# Designing a nanobody against a bacterial peroxiredoxin, one substitution at a time

The target is a bacterial peroxiredoxin, and the sequence used here may be a single domain of it. Peroxiredoxins are best known as enzymes that break down peroxides. The binder is a nanobody, a single antibody domain that usually meets its target through three loops, CDR1, CDR2 and CDR3.

Target sequence: MKKTLGIYVTSDRHLEQLMLLCKAARKKDVAVKVFFTHEGTRLCTDLQLKELAGMVDVALCKVGFESLKLDESESVLDSKAYSSQSWHAEMIYDCDRYLTF

Starting nanobody sequence: QVQLVESGGGSVQAGGSLRLSCAASGNTGGVFLMGWFRQGPGKEREGVASIMIEYGDTYYTDSVKGRFTISQDNAKNTIYLQMNSLKPEDTAMYFCAGLFREGPVEGAEEYHRYWGRGTQVTVSS

In silico complex, binder last:
Amino acid sequence: MKKTLGIYVTSDRHLEQLMLLCKAARKKDVAVKVFFTHEGTRLCTDLQLKELAGMVDVALCKVGFESLKLDESESVLDSKAYSSQSWHAEMIYDCDRYLTF
Amino acid sequence: QVQLVESGGGSVQAGGSLRLSCAASGNTGGVFLMGWFRQGPGKEREGVASIMIEYGDTYYTDSVKGRFTISQDNAKNTIYLQMNSLKPEDTAMYFCAGLFREGPVEGAEEYHRYWGRGTQVTVSS
């Protein structure tokens, strides 16, 4: 049975650990959903996030993105990555385990 | 090990108000997020509103924005849903959910999802 891991990223200080965890989870065929919020939304300008978005399902808090006054041209994620309540609800329904950074 | 108990449901005329409560008990030492979901007759369960407890961020589905307000009382491990300007379409069983930290897990902040049993809201025209 396929398992899904939900990860909330509230800090911008753990990208390396996040990348390692996601790669390990994908090697074990564990699906991953990652939600960036608060200071974690700053990571949307880091090129490593592009690799992450290719391997796991990612979204970020639109309010956090706008409050940091980030331009979409600075983000490595496309506009479909910005969260809605329905995306957030699916994370709550669909994941078996949850971690925070 | 965590129990969620909803209260405040009932019957009300269209245009009326209700306030739902969801109290958490048990090993509640670390709550990350709580929220409200609902399931109407013949419909799938949908998210209504959620709040990130430590941060205060709130999220609402479009159909309730401006009418419903989610709030928290961290001293009581309780969230509320103030429902104003109720419509017959809001008729549903309302469920509380929350992500609570599991007992001591070295090296990680791990959370589990818990559900309440639900409370019925019926809005008549």
């Amino acid at each position: 049975m396929k398992k899904t891991l939900g990860i909330y990223v509230t800090s911008d200080r753990h990208l390396e650990q996040l990348m390692l965890l996601c790669k390990a989870a994908r090697k074990k065929d564990v699906a991953v959903k990652v939600f960036f919020t608060h200071e974690g939304t700053r990571l949307c300008t880091d090129l490593q996030l592009k690799e992450l978005a290719g391997m796991v399902d990612v979204a970020l808090c639109k309010v956090g993105f706008e409050s940091l006054k980030l331009d979409e041209s600075e983000s490595v994620l496309d506009s479909k990555a910005y969260s809605s309540q329905s995306w957030h609800a699916e994370m709550i329904y669909d994941c078996d385990r949850y971690l925070t950074f | 090990q965590v129990q969620l108990v909803e209260s405040g449901g009932g019957s009300v005329q269209a245009g009326g108000s209700l306030r739902l409560s969801c109290a958490a008990s048990g090993n509640t030492g670390g709550v990350f997020l709580m929220g409200w979901f609902r399931q109407g007759p013949g419909k799938e369960r949908e998210g209504v509103a959620s709040i990130m407890i430590e941060y205060g961020d709130t999220y609402y589905t479009d159909s309730v924005k401006g009418r419903f307000t989610i709030s928290q009382d961290n001293a009581k491990n309780t969230i509320y849903l103030q429902m104003n300007s109720l419509k017959p379409e809001d008729t549903a069983m309302y469920f509380c959910a929350g992500l609570f930290r599991e007992g001591p897990v070295e090296g990680a902040e791990e959370y589990h999802r818990y559900w309440g049993r639900g409370t019925q809201v019926t809005v008549s025209s």

Residues are numbered sequentially along each chain as shown. Nothing described here was made or tested in a laboratory; the structures and the effects on binding are all computed.

The site on the target combines three kinds of surface. One is a strand running from Arg97 to Phe101, with Tyr8 and Phe35 on other strands. Another is helical and includes Val63, Gly64, Gln85, His88, Ala89, Ile92 and Tyr93. The third is made of loops, with Thr10, Thr37, His38, Cys61 and Cys95. Much of the site is greasy or aromatic, with polar groups scattered through it.

In the starting model, CDR3 ran along the target's strand and paired with it backbone to backbone, through binder Glu109 to target Thr100 and binder Tyr111 to target Tyr98. CDR2 covered the area around target His38 and His88, while CDR1 reached target Tyr8 and Ile92. Each trial below changed the best design so far, which was replaced only when a variant ranked above it.

## Trial 1: L99R

The substitution L99R, in CDR3, was disfavored by the calculation, so the starting design remained the best. Leu99 had rested against target Tyr8 and Tyr98. With arginine the model gave no dependable placement, so its contacts cannot be read. A likely reason is that a long, charged side chain suits this aromatic patch less well than a compact, greasy one.

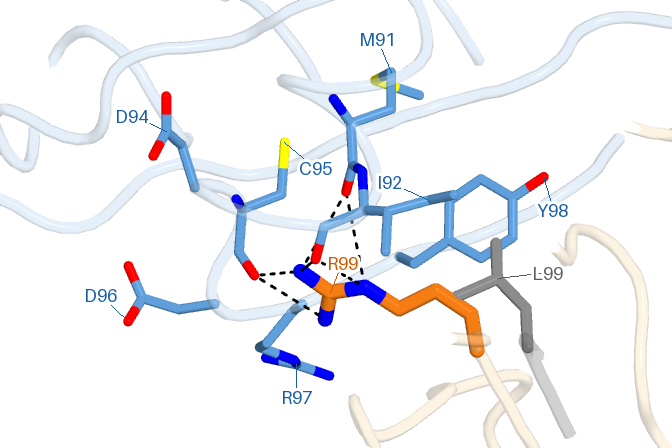
Close-up of L99R, with the old side chain in gray, the new one in orange and target residues, including Ile92, Arg97 and Tyr98, in blue. In every panel, a dashed line is a polar contact in that particular model; a bond that most other predictions lack is treated as absent in the text.

## Trial 2: Y55W and E109D

This trial paired Y55W in CDR2 with E109D in CDR3, and computed binding stayed about level. The best design so far was kept. Tyr55 had hydrogen-bonded to target Thr10 and lain against Thr10 and His38. Tryptophan lost the hydrogen bond but still covered both residues. Asp109 kept the backbone pairing with target Thr100. Preserved aromatic cover at position 55 may explain the small net effect, though the pair cannot be separated.

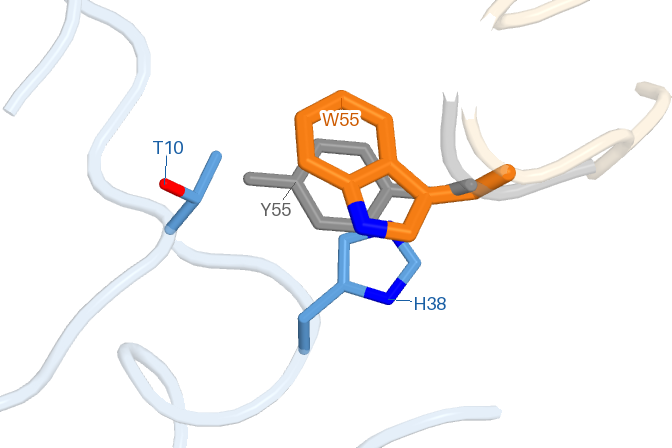
Close-up of Y55W beside target Thr10 and His38.

## Trial 3: L99F

L99F underperformed the best design so far in silico and was not carried forward. In CDR3, Phe99 kept contact with target Tyr98 but moved off Tyr8 and onto Ile92 and Cys95. Elsewhere, binder Tyr55 and Asp57 lost their hydrogen bonds to target Thr10 and His38. Phenylalanine is as greasy as leucine but bulkier, so size may be the problem here.

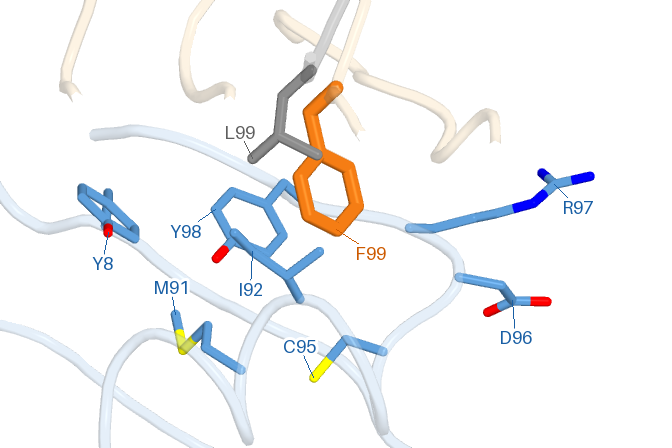
Close-up of L99F, with target Tyr8, Ile92, Cys95 and Tyr98 among the residues drawn.

## Trial 4: E109P and R113K

Two CDR3 substitutions, E109P and R113K, were made together, with no clear change in predicted binding. The best design so far stood. Pro109 kept the backbone hydrogen bond with target Thr100. The side chain of Arg113 had hydrogen-bonded to the backbone of target Ile92, Tyr93 and Cys95, and to Tyr98. Lysine kept the backbone bonds, lost the one to Tyr98 and also touched Ile92. Lysine shares arginine's length and positive charge, which may be why so much survived.

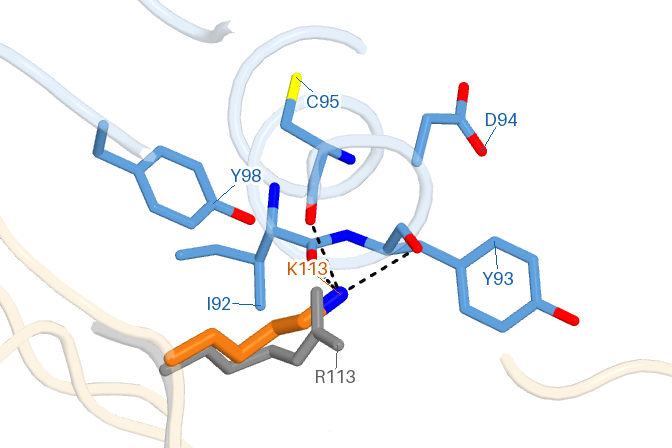
Close-up of R113K near target Ile92, Tyr93, Cys95 and Tyr98.

## Trial 5: L99Y

L99Y, again in CDR3, was strongly disfavored by the calculation, and the best design so far was unchanged. Leucine's contacts with target Tyr8 and Tyr98 were replaced by a placement too uncertain to interpret. Tyrosine is both larger and more polar than leucine, and either property could have counted against it.

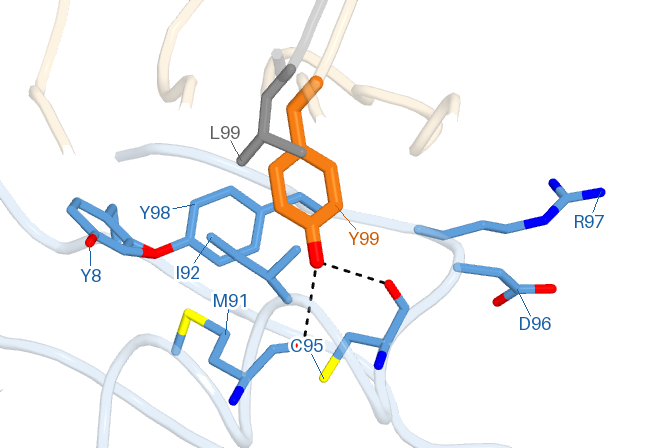
Close-up of L99Y, with target Tyr8, Ile92, Cys95 and Tyr98 among the residues drawn.

## Trial 6: D57Y

D57Y, in CDR2, was predicted to improve binding and became the best design so far. Asp57 had hydrogen-bonded to target His38 and touched only that residue. Tyr57 kept the hydrogen bond and spread onto target Val63 and Gly64 as well. Binder Tyr55 lost its hydrogen bond to Thr10 in the same model. The gain plausibly comes from a broad aromatic ring covering more surface while its hydroxyl still serves a polar neighbor.

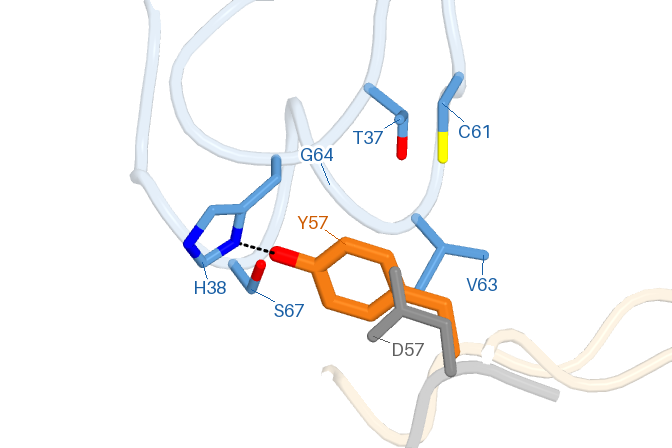
Close-up of D57Y near target His38, Val63, Gly64 and Ser67.

## Trial 7: F32H

With D57Y in place, the CDR1 substitution F32H was predicted to impair binding, and it was dropped. Phe32 had rested against target Tyr8, Thr10 and Thr100; His32 kept only Tyr8. Histidine is also aromatic, but it is smaller and more polar, which may suit this contact less well. New contacts from other CDR2 residues to target Gln85 and Cys61 did not make up the difference.

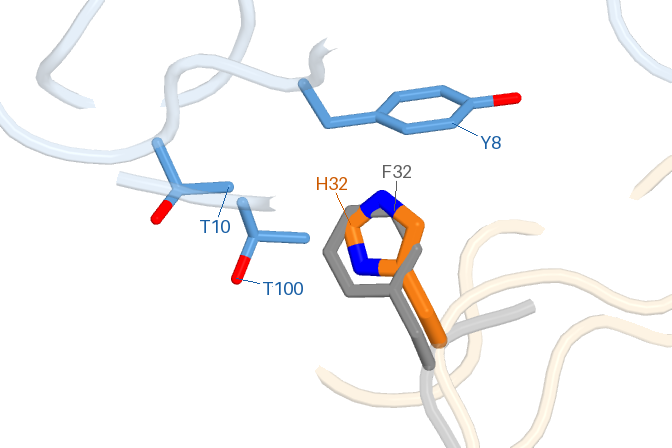
Close-up of F32H beside target Tyr8, Thr10 and Thr100.

## Trial 8: Y57L

Y57L, in CDR2, sent computed binding down sharply, so Tyr57 was retained. Leucine still touched target His38 but lost the hydrogen bond to it, along with the contacts to Val63 and Gly64. A new hydrogen bond from binder Tyr59 to target Thr37 did not compensate. Leucine is greasy but has neither a ring nor a polar group, so it probably could not fill both of tyrosine's roles.

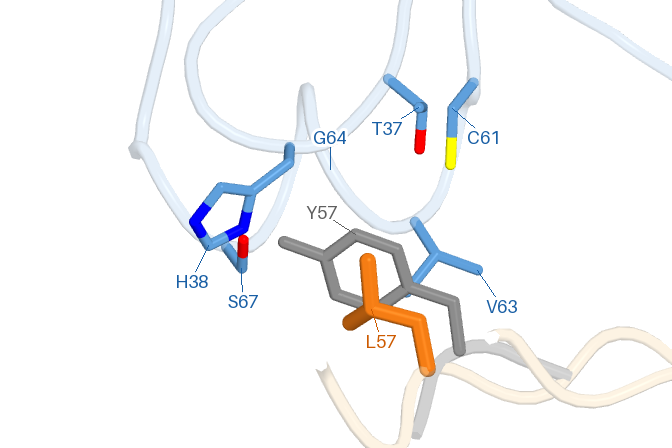
Close-up of Y57L near target His38, Val63, Gly64 and Ser67.

## Trial 9: F32S

The CDR1 substitution F32S ranked below the best design so far and was not kept. Serine made only slight contact with target Tyr8 and none with Thr10 or Thr100. Binder Ser50 gained hydrogen bonds to target Gln85, without rescuing the prediction. A small polar side chain probably leaves too much of this greasy contact empty.

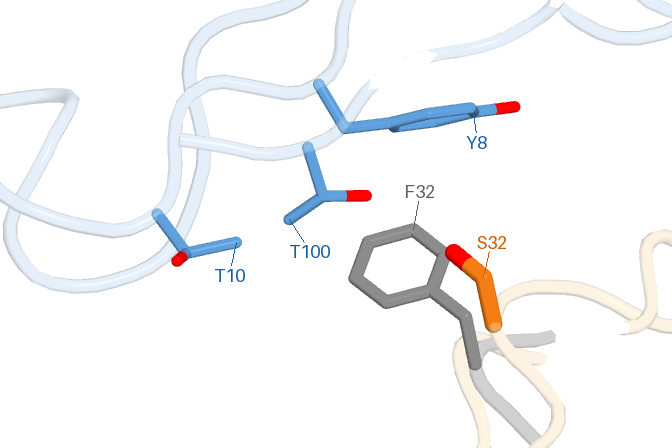
Close-up of F32S beside target Tyr8, Thr10 and Thr100.

## Trial 10: Y59T

Y59T, in CDR2, was disfavored by the calculation, leaving the best design so far in place. Tyr59 had lain against target Phe35, Cys61, Gln85 and His88. Threonine kept His88 and gained a hydrogen bond to Gln85, but lost the rest. Its smaller side chain may have given up more than the new bond returned, although the contacts alone do not settle the balance.

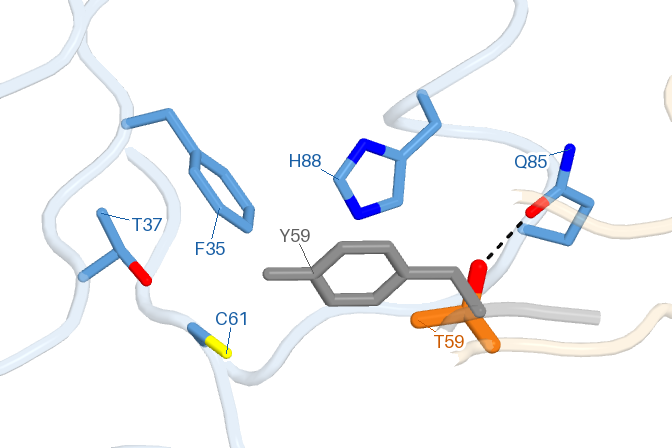
Close-up of Y59T near target Phe35, Cys61, Gln85 and His88.

## Trial 11: L99Y

L99Y was tried again, this time in the design carrying D57Y, and computed binding again fell far. Leu99 stayed. This model could be read: the side chain of Tyr99 hydrogen-bonded to the backbone of target Ile92 and Cys95, and touched Ile92, Arg97 and Tyr98. It lost Tyr8, and binder Arg113 lost its hydrogen bond to target Tyr98. The contact list does not explain so large a drop, though tyrosine's extra bulk may again have played a part.

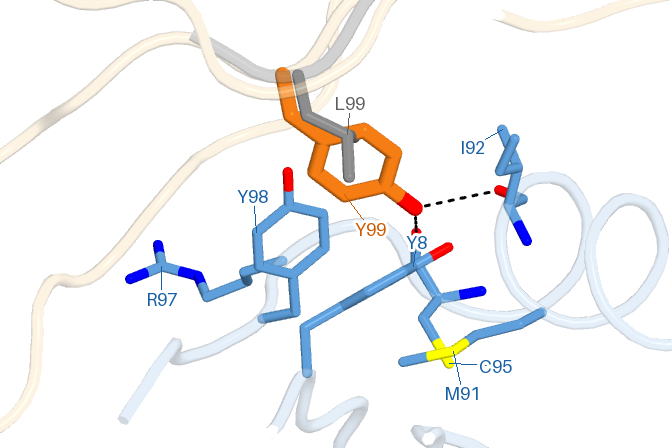
Close-up of L99Y, with target Tyr8, Ile92, Cys95, Arg97 and Tyr98 among the residues drawn.

## Trial 12: Y55R

Y55R, in CDR2, was predicted to impair binding and was set aside. Arg55 formed a salt bridge with target Glu39 and still touched His38, but it left Thr10. Binder Tyr57 also lost its hydrogen bond to His38. A new charge pair at the edge was apparently worth less than the aromatic cover it replaced.

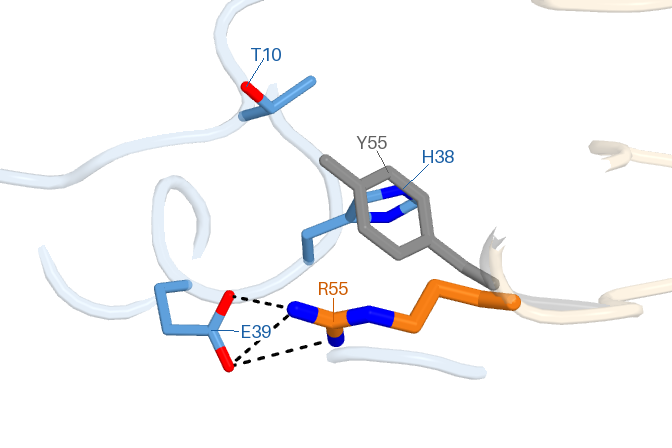
Close-up of Y55R with target Thr10, His38 and Glu39.

## Trial 13: R113L

R113L, in CDR3, left computed binding about where it was, and the best design so far was retained. Leucine gave up every side-chain hydrogen bond arginine had made, to the backbone of target Ile92, Tyr93 and Cys95 and to Tyr98. In exchange it lay against Ile92 as well as Tyr98. Greasy contact may have offset the lost polar bonds.

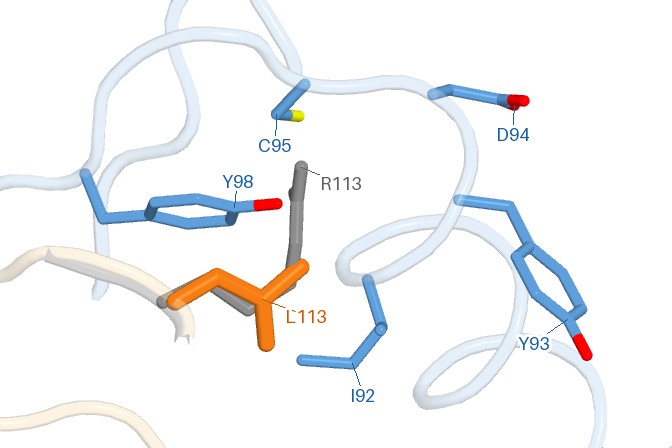
Close-up of R113L near target Ile92, Tyr93, Cys95 and Tyr98.

## Trial 14: Y111L

Y111L, in CDR3, was strongly favored by the calculation and was carried forward alongside D57Y. Tyr111 had paired with target Tyr98 through its backbone, while its side chain touched Thr100. Leu111 kept the pairing and touched Tyr98, Leu99 and Thr100. A compact, wholly greasy side chain probably suits this stretch of strand better than tyrosine did.

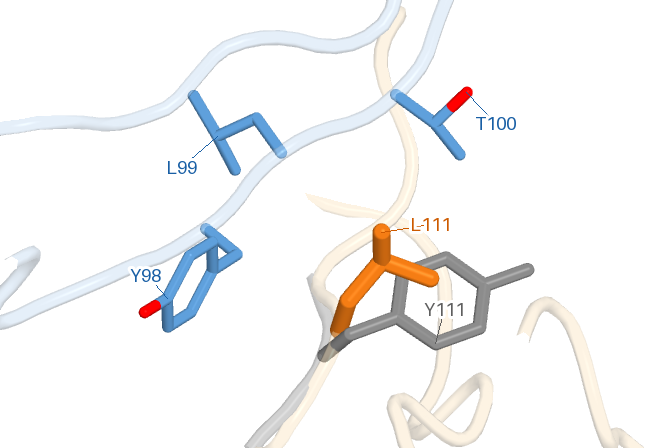
Close-up of Y111L along target Tyr98, Leu99 and Thr100.

## Trial 15: A108G

A108G, in CDR3, was predicted to make little difference, so the best design so far did not change. Ala108 had rested against target Phe101; Gly108 only grazed Thr100 and Phe101. Binder Tyr57 lost a hydrogen bond to target Ser67, while Phe32 regained contact with Thr100. Alanine's side chain is a single methyl group, so there was probably little to lose.

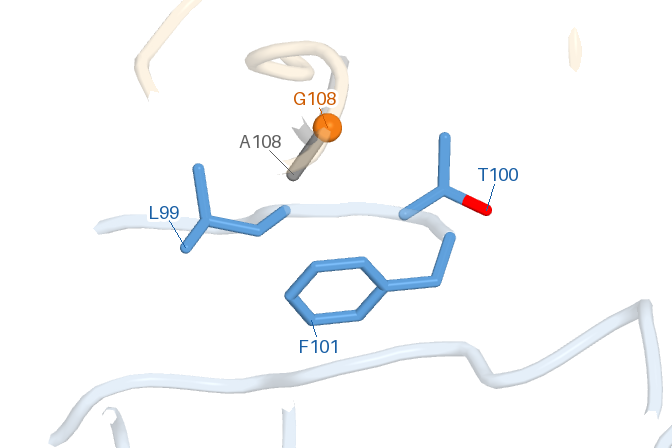
Close-up of A108G near target Leu99, Thr100 and Phe101.

## Trial 16: Y57T and R113G

Y57T in CDR2 and R113G in CDR3 were introduced together, and the pair greatly underperformed in silico. Neither was kept. Tyr57 had hydrogen-bonded to target His38 and Ser67 and covered Val63 and Gly64, while Arg113 had held the backbone of Tyr93 and Cys95 as well as Tyr98. The variant had no trustworthy placement. Both substitutions removed large side chains, which may explain the drop, but the shares cannot be divided.

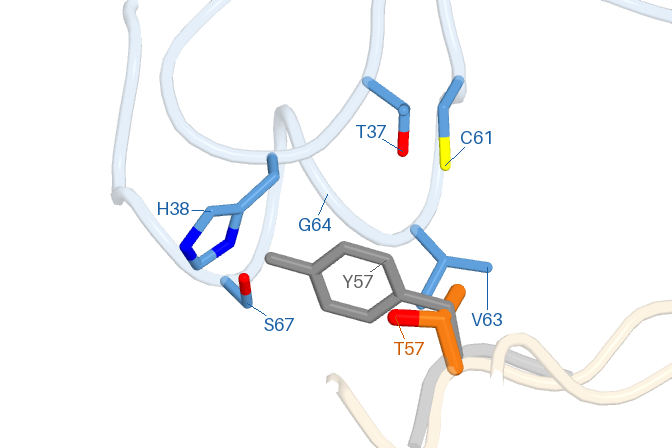
Close-up of Y57T laid onto the earlier design's pose, near target His38, Val63, Gly64 and Ser67.

## Trial 17: R113S

R113S on its own, in CDR3, was also heavily disfavored by the calculation, and Arg113 stayed. The model placed the binder differently on the target, with Ser113 hydrogen-bonded to target His14 instead of reaching Tyr93, Cys95 and Tyr98. Serine may simply be too short to hold the original contacts.

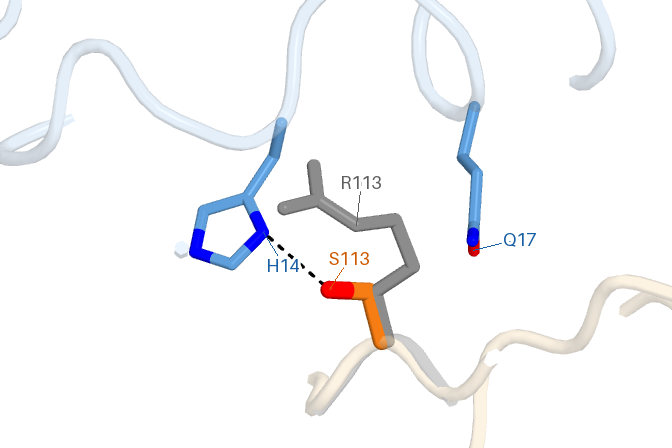
Close-up of R113S, with the old binder laid onto the new pose and target His14 and Gln17 drawn.

## Trial 18: Y59E and A97V

The last trial joined Y59E in CDR2 with A97V in CDR3. The pair outperformed the best design so far in silico and was adopted. Glu59 gave up tyrosine's contacts with target Phe35, Cys61, Val63 and Gln85 in exchange for a hydrogen bond to His88. Ala97 had made no steady contact, whereas Val97 rested against Ile92. One plausible reading is that an acidic group suits His88 and a larger greasy group suits Ile92, but the trial does not show which substitution mattered.

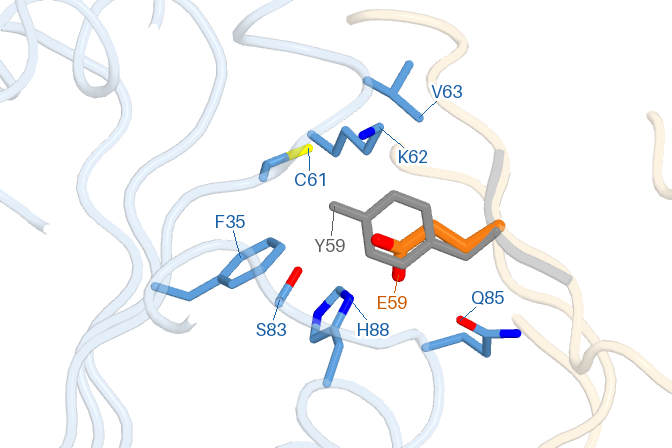
Close-up of Y59E near target Phe35, Cys61, Val63, Gln85 and His88.

## The final design

The best design overall was the one from trial 18. It carried D57Y, Y111L, Y59E and A97V, and was predicted to bind far better than the starting nanobody, with a confident modelled interface.

Final nanobody sequence: QVQLVESGGGSVQAGGSLRLSCAASGNTGGVFLMGWFRQGPGKEREGVASIMIEYGYTEYTDSVKGRFTISQDNAKNTIYLQMNSLKPEDTAMYFCVGLFREGPVEGAEELHRYWGRGTQVTVSS

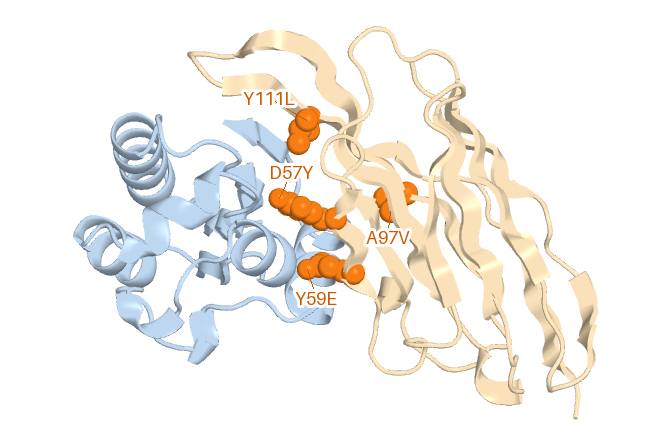
The whole final complex, with the target in pale blue, the binder in pale orange and the side chains that differ from the start as orange spheres.

## What this target wants from a binder

The predictions favor a CDR3 that pairs with the target's Tyr98 to Thr100 strand and sets compact, greasy side chains against it. Leucine did best at position 111. At position 99, leucine outranked arginine, phenylalanine and tyrosine, so bulk there is best avoided, even when it brings new hydrogen bonds.

In CDR2, position 57 favors tyrosine, which combines a hydrogen bond to target His38 with broad cover of Val63 and Gly64. Leucine lost much of that, and threonine fared badly in a paired trial. Position 55 favors an aromatic side chain over arginine, though tryptophan was tried only alongside another substitution. In CDR1, position 32 favors phenylalanine over the more polar histidine and serine.

Position 113 seems to need length more than charge. Arginine, leucine and, in a pair, lysine ranked alike, while serine did far worse, as did glycine in a pair. At position 59 threonine was disfavored and glutamate did well, but only together with valine at position 97, so both of those preferences remain tentative. Positions 108 and 109 appear tolerant, the latter judged only from paired trials in which its backbone bond to target Thr100 survived.